Changing a nanobody against a bacterial HPt domain

The target was an HPt (histidine phosphotransfer) domain-containing protein from Bdellovibrionota, and the sequence used may be just one domain of it. The binder was a 116-residue nanobody. All structures and binding outcomes here were computed, not measured.

Target sequence: MLILIFTRSTPISSLKNIPEELLPLIPGYLENRSKELLELRSLVSSNDLEGIKKIGHKLAGNAGSYGLPELGAIGAKLEESVIMDNINSLLNEYESLLKNYQEDISKL

Starting nanobody: QVQLQESGGGLVQAGGSLRLSCVASGRISPSSSWVWFRQAPGKERKFVAAIWGTTLIYAESVKGRFTISRDNAKNTVHLQMNSLKPEDTAVYYCHSVDFPDFKEYWGKGTQVTVSS

Computed backbone of the complex, before any changes:
């Protein structure tokens, strides 16, 4: 017997700022951010600061539009960063945010 | 390499209309999503409208005034903007995600200016 969950209409806090109309697009947006995280780690391995800055700029410019301002803030910090230890810390935060968003999406 | 180009922006008086186009230079799947965003001076980019398959999505501020449409044969998405207000003044950007490989593309933007 399946367990029914009553609270589907209750907003999940990490997704609270997403316009309800955009929710169907969020899984695809997050999948692209997961691919982008892998690209960023590769750019760190090759010391490609310009590549990291370009991805950071794009992320800073669009994540808030999808209702994910914390991810946008990481993008802004990546755009300004020149020290690889700081960049690696930001990528760990990025990974943690993505895991949280993916987990919260799965509860919808 | 697929590229997006917006066109159709310009200067218009309040109450007027404009039709924006976003043209892809190569084939994009019919299942792809297309999103219009806009960015007013000194503000963050905001969602305007999207089309994904047969689903049409509008920001509350533009419902009833703007219409998004798609011409798959021409790899083009349009934004028909009616009853324009000065608050609609912004650079308009299109964004597309081409499924199933999740390649994504941004246009460079087109300026819309609505004078009172």
């Amino acid at each position: 017997m399946l367990i029914l969950i009553f609270t589907r209409s209750t907003p999940i806090s990490s997704l609270k700022n997403i316009p309800e109309e955009l929710l169907p697009l969020i899984p695809g947006y997050l999948e692209n951010r997961s691919k982008e995280l892998l690209e960023l780690r590769s750019l760190v391995s090759s010391n490609d600061l310009e590549g990291i800055k370009k991805i950071g700029h794009k992320l800073a410019g669009n994540a808030g539009s999808y209702g994910l301002p914390e991810l946008g803030a990481i993008g802004a910090k990546l755009e300004e960063s020149v020290i690889m230890d700081n960049i690696n810390s930001l990528l760990n935060e990025y990974e943690s945010l993505l895991k949280n968003y993916q987990e919260d999406i799965s509860k919808l | 390499q697929v590229q997006l180009q917006e066109s159709g922006g310009g200067l218009v008086q309040a109450g007027g209309s404009l039709r924006l186009s976003c043209v892809a230079s190569g084939r994009i799947s019919p299942s792809s999503s297309w999103v219009w965003f806009r960015q007013a001076p000194g503000k963050e980019r905001k969602f305007v409208a999207a089309i994904w398959g047969t689903t049409l999505i509008y920001a509350e501020s533009v419902k009833g005034r703007f219409t998004i449409s798609r011409d798959n044969a021409k790899n083009t998405v349009h934004l028909q903007m009616n009853s324009l207000k000065p608050e609609d003044t912004a650079v308009y950007y299109c964004h597309s995600v081409d499924f199933p490989d999740f390649k994504e593309y941004w246009g460079k933007g087109t300026q819309v200016t609505v004078s009172s």

The site was mostly helical, running from target E21 to E36 and taking in G61, N62, S65 and Y66, with P19 in a loop. Residues are numbered sequentially along each chain, not by an antibody scheme. Each round altered the working design, the best nanobody so far.

Round 1 combined V35G and F102W. V35 in CDR1 grazed target L25 and Y66, while F102 in CDR3 lay against target G28 and E31 and made a backbone hydrogen bond to N32. Predicted binding was weaker, with no reliable pose. A cavity left by glycine or crowding by tryptophan could have been responsible.

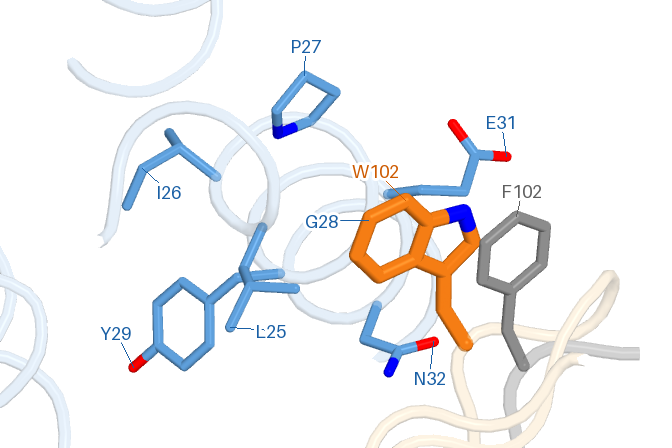
F102W overlaid on the earlier pose near target G28, E31 and N32, with the old side chain gray, the new one orange and target residues blue. These views use one predicted model apiece and draw its polar contacts as dashes; only those that persist from model to model count as bonds in the text.

Round 2 tried V35K with V97L. V35 lay at the edge of target L25 and Y66, and V97 in CDR3 brushed target N32. The pair was predicted to impair binding, and its placement was uncertain. Burying a charge near leucine may have been costly, though neither change was tested alone.

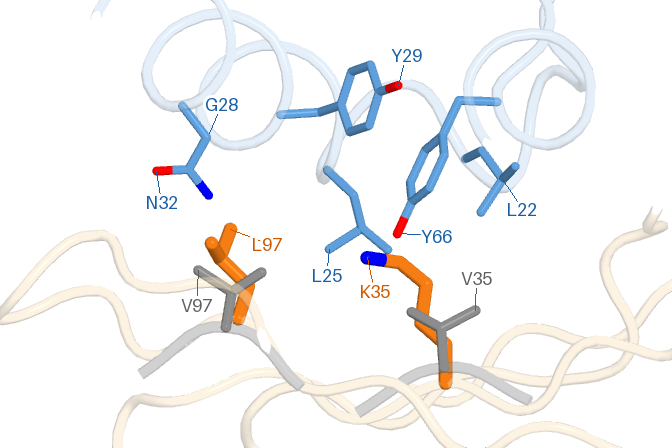
V35K and V97L overlaid on the earlier pose near target L25, N32 and Y66.

Round 3 made F102V, removing the ring that rested on target G28 and E31. Predicted affinity was about the same, and the change was not kept. Valine packed against N32 while binder F99 took up contact with G28, which suggested that a neighbor could compensate.

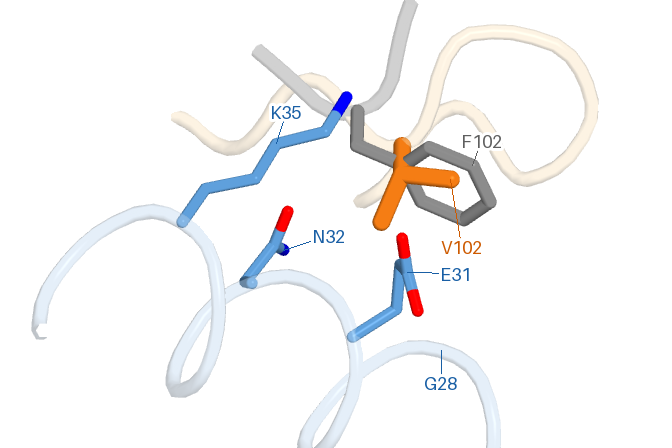
F102V with target G28, E31, N32 and K35.

Round 4 paired I57R with E104Y. I57 in CDR2 touched target E21. E104 in CDR3 leaned on target N32 and formed a salt bridge with R33, although it also sat near the negative E36. The variant was predicted to bind more weakly and had no dependable pose. Arginine might have complemented E21, but tyrosine could not preserve the salt bridge.

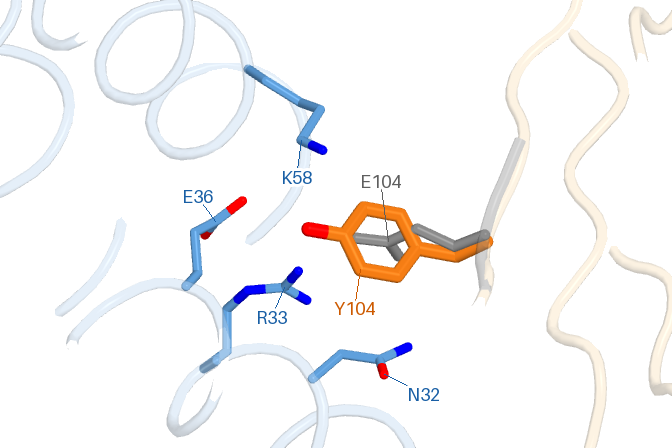
E104Y overlaid on the earlier pose near target N32, R33 and E36.

Round 5 introduced S33L in CDR1, where serine lightly touched target L25. Predicted affinity was lower, and no clear binding arrangement emerged. Leucine often packs well against leucine, but there may have been too little room.

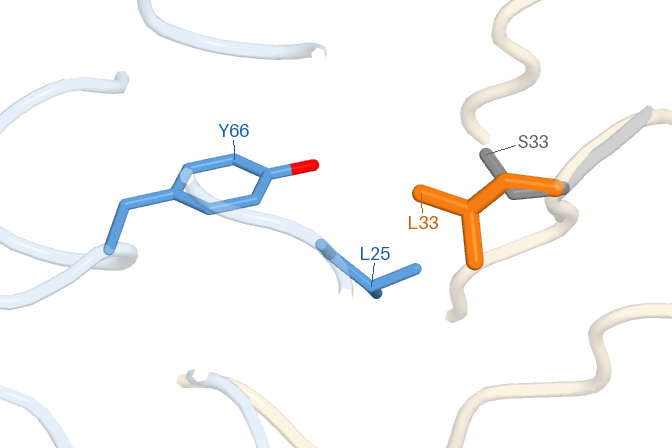
S33L overlaid on the earlier pose with target L25 and Y66.

Round 6 combined F102N and E104Q, replacing the ring over target G28 and E31 and the acid paired with target R33. Together they were predicted to impair binding, leaving the pose unresolved. Glutamine resembles glutamate in shape but lacks its charge, a plausible cause, although F102N may have contributed.

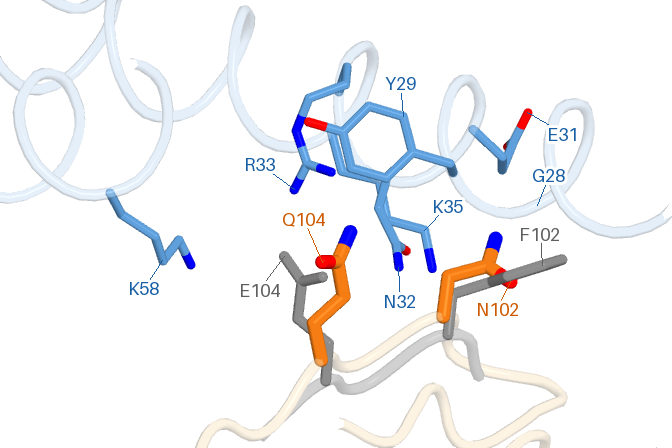
F102N and E104Q overlaid on the earlier pose near target G28, E31, N32 and R33.

Round 7 tried V35Y and A50M. Both V35 and A50, in CDR2, made glancing contact with target L25, and V35 also with Y66. Predicted binding was weaker, without a trustworthy pose. Larger side chains may have overfilled the space around L25.

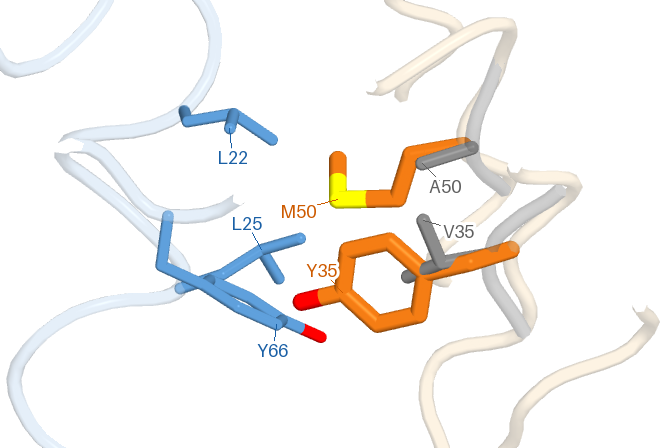
V35Y and A50M overlaid on the earlier pose with target L22, L25 and Y66.

Round 8 made E104K alone, reversing the charge that lay between target R33 and E36. The nanobody was predicted to bind more weakly and could not be placed with confidence. Any attraction to E36 apparently failed to offset losing the bridge to R33.

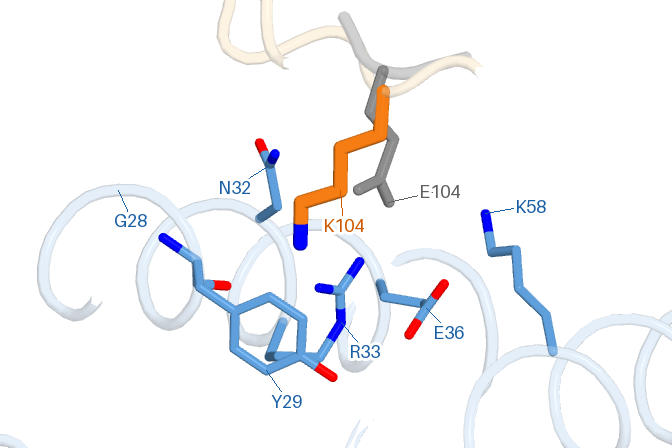
E104K overlaid on the earlier pose near target N32, R33 and E36.

Round 9 tested E104V, putting a small nonpolar group in place of the partner of target R33. Predicted affinity was lower, again with no settled pose. Every replacement at 104 had removed the negative charge, suggesting that the salt bridge outweighed repulsion from E36. The starting nanobody remained the working design.

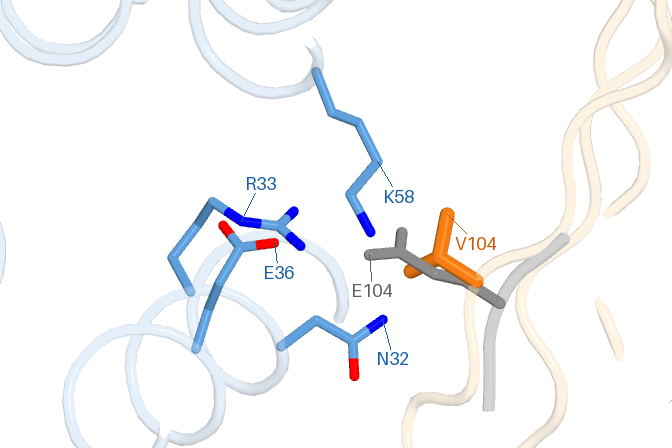
E104V overlaid on the earlier pose near target N32, R33 and E36.

Round 10 made I57Q, where isoleucine had rested against target E21. The change was predicted to improve binding and entered the working design. Glutamine still packed against E21, binder F47 joined it there, and binder V35 and F37 gained contact with target L22. A polar side chain may have suited the acidic neighbor better and let the nanobody settle closer.

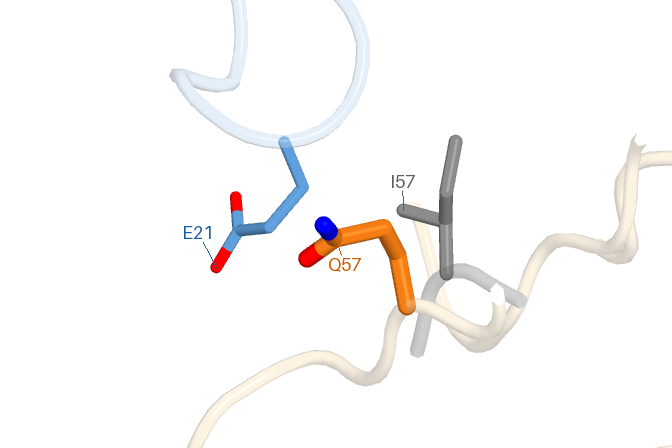
I57Q beside target E21.

Round 11 introduced V97F, at the valine that only skimmed target N32. This variant was predicted to bind more tightly and was carried forward. The ring packed against target L25 and Y66, probably filling nonpolar space that valine could not reach. The loop also adjusted: binder F99 met target G28, while F102 gave up G28 and its hydrogen bond to N32 and gained K35.

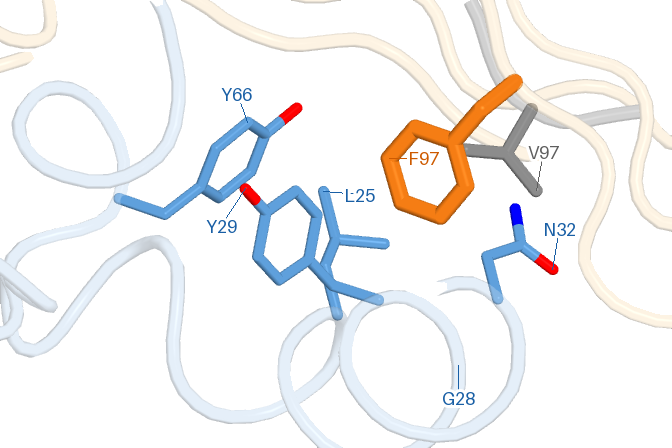
V97F with target L25, G28, Y29, N32 and Y66.

Round 12 combined Q57Y and P100K. Q57 lay against target E21, and P100 in CDR3 had no lasting target contact. Predicted binding was stronger, and both changes joined the working design. Y57 packed on target P24 and L25, K100 stayed clear of the target, and binder F97 extended its contact to G28 and Y29. In exchange, binder V35 and F37 left L22, W52 left P24, and E60 came near the similarly charged E21. Tyrosine plausibly suited the nonpolar patch, but removing proline could also have helped the loop, so neither change could take sole credit.

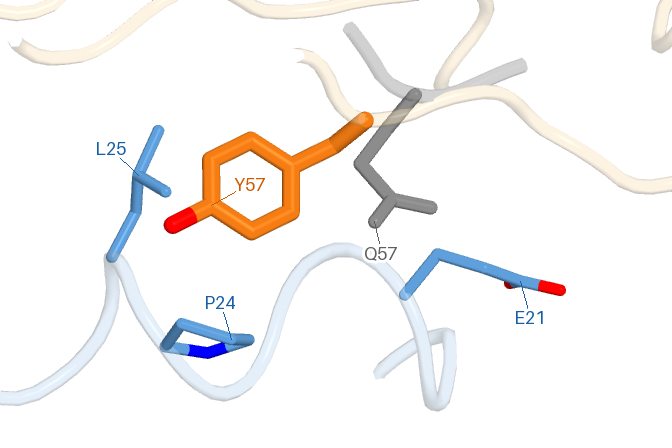
Q57Y with target E21, P24 and L25.

Round 13 made T54G in CDR2, where threonine had no persistent contact with the target. Predicted affinity was far lower. Glycine made no steady contact either, and a backbone hydrogen bond between binder D98 and target N32 disappeared. The contacts hardly explained so large a loss, though glycine may have loosened the loop carrying W52 and Y57.

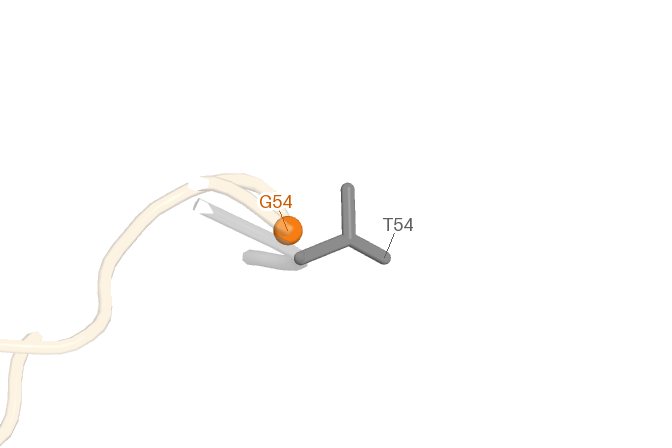
T54G, with no target residue close enough to draw.

Round 14 paired T54G, away from the target, with F102G, whose ring by then lay on target E31, N32 and K35. The variant was predicted to bind much more weakly. G102 only grazed N32 and K35, although binder F99 and K100 gained backbone hydrogen bonds to K35. Since T54G alone had caused a large predicted loss, the cost of removing the ring was unclear.

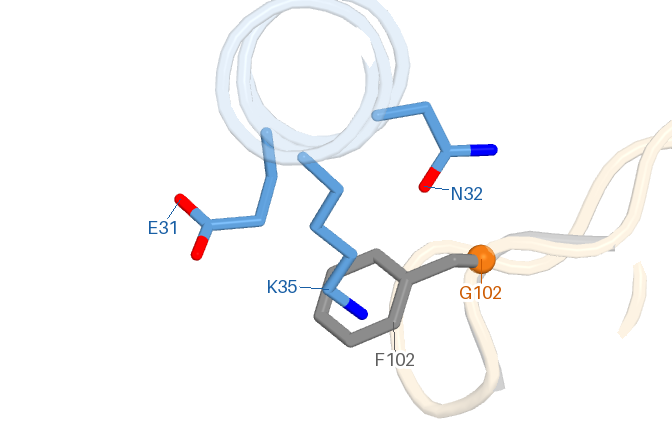
F102G with target E31, N32 and K35.

Round 15 tried F99S in CDR3, where phenylalanine covered target G28 and E31. Predicted binding was essentially unchanged, and F99 stayed. Serine kept the G28 contact but not E31, so the ring seemed to add little.

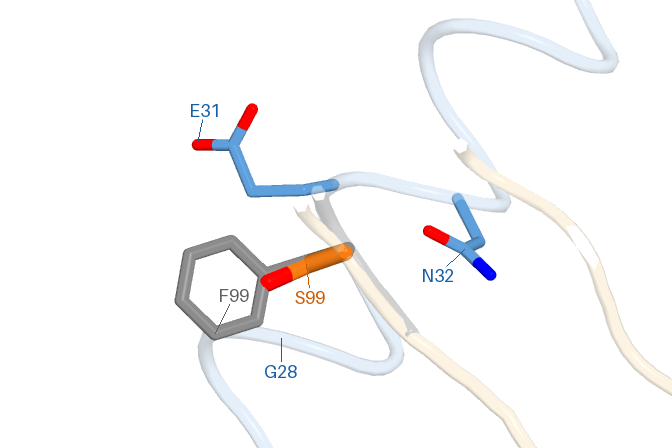
F99S with target G28, E31 and N32.

Round 16 combined T54G with K103T. T54 was off the interface, and K103 in CDR3 just reached target N32. The pair was predicted to impair binding. T103 gained a backbone hydrogen bond to N32 while binder D98 lost its own. The drop was smaller than with T54G alone, hinting at partial compensation.

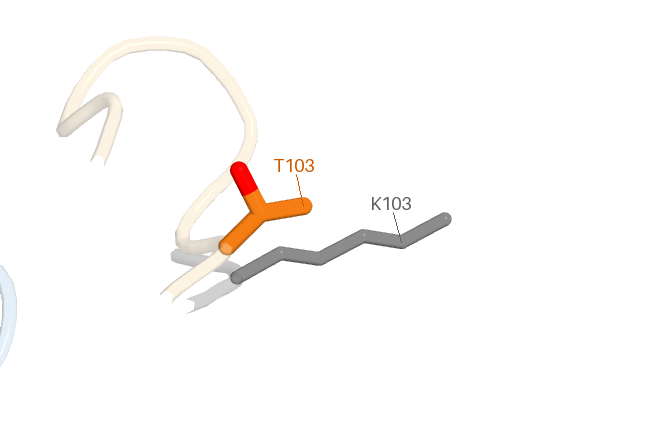
K103T, with no target residue close enough to draw.

Round 17 made S31D in CDR1, where serine had no steady target contact. Predicted binding was much weaker. Aspartate did not engage the target either, so contacts offered no explanation. A disturbed loop or longer-range repulsion from the site's glutamates was possible.

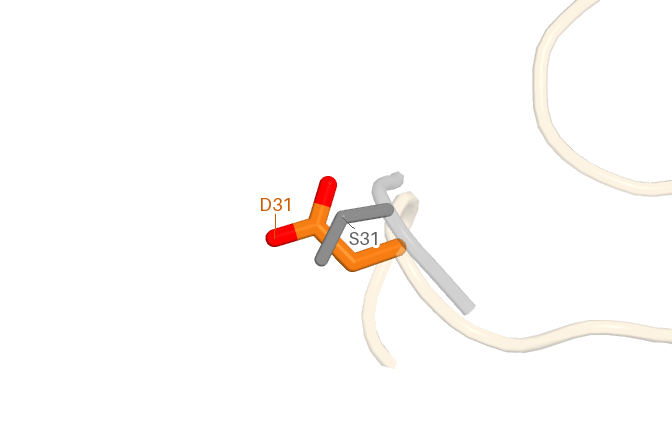
S31D, with no target residue close enough to draw.

The best design overall came from round 12 and carried I57Y (by way of glutamine), V97F and P100K. It was predicted to bind far more tightly than the start, with a confidently modelled interface.

Final nanobody: QVQLQESGGGLVQAGGSLRLSCVASGRISPSSSWVWFRQAPGKERKFVAAIWGTTLYYAESVKGRFTISRDNAKNTVHLQMNSLKPEDTAVYYCHSFDFKDFKEYWGKGTQVTVSS

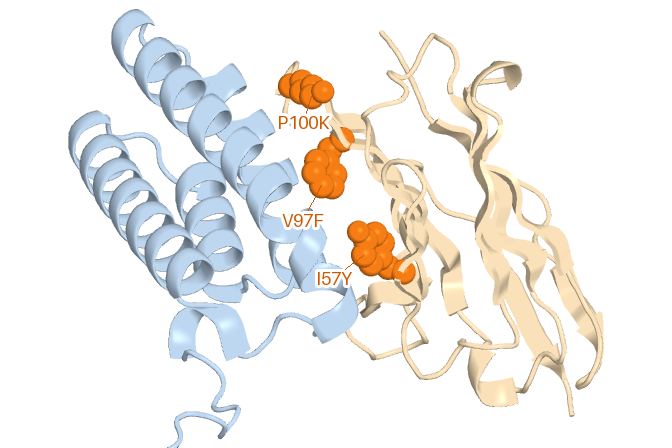
The whole final complex, with the target pale blue, the binder pale orange and side chains that differ from the start as orange spheres.

The predictions favored a binder that covered the target's nonpolar surface with aromatic rings: F97 against L25, G28, Y29 and Y66, and Y57, tested only alongside K100, against P24 and L25. Around these, binder W52 rested on L25, F47 on P19, E21 and L22, F37 on S65 and Y66, and W106 on N62 and Y66, while H95 hydrogen-bonded to Y66. None of those surrounding residues was varied. The predictions also favored glutamate at binder 104 to pair with target R33, whereas 99 and 102 each tolerated a smaller side chain in a single change.

The predictions argued against removing the charge at 104, putting leucine at 33 and, less certainly because the changes came in pairs, altering V35 or enlarging A50. They also strongly disfavored glycine at 54 and aspartate at 31, although neither position held steady contact with the target.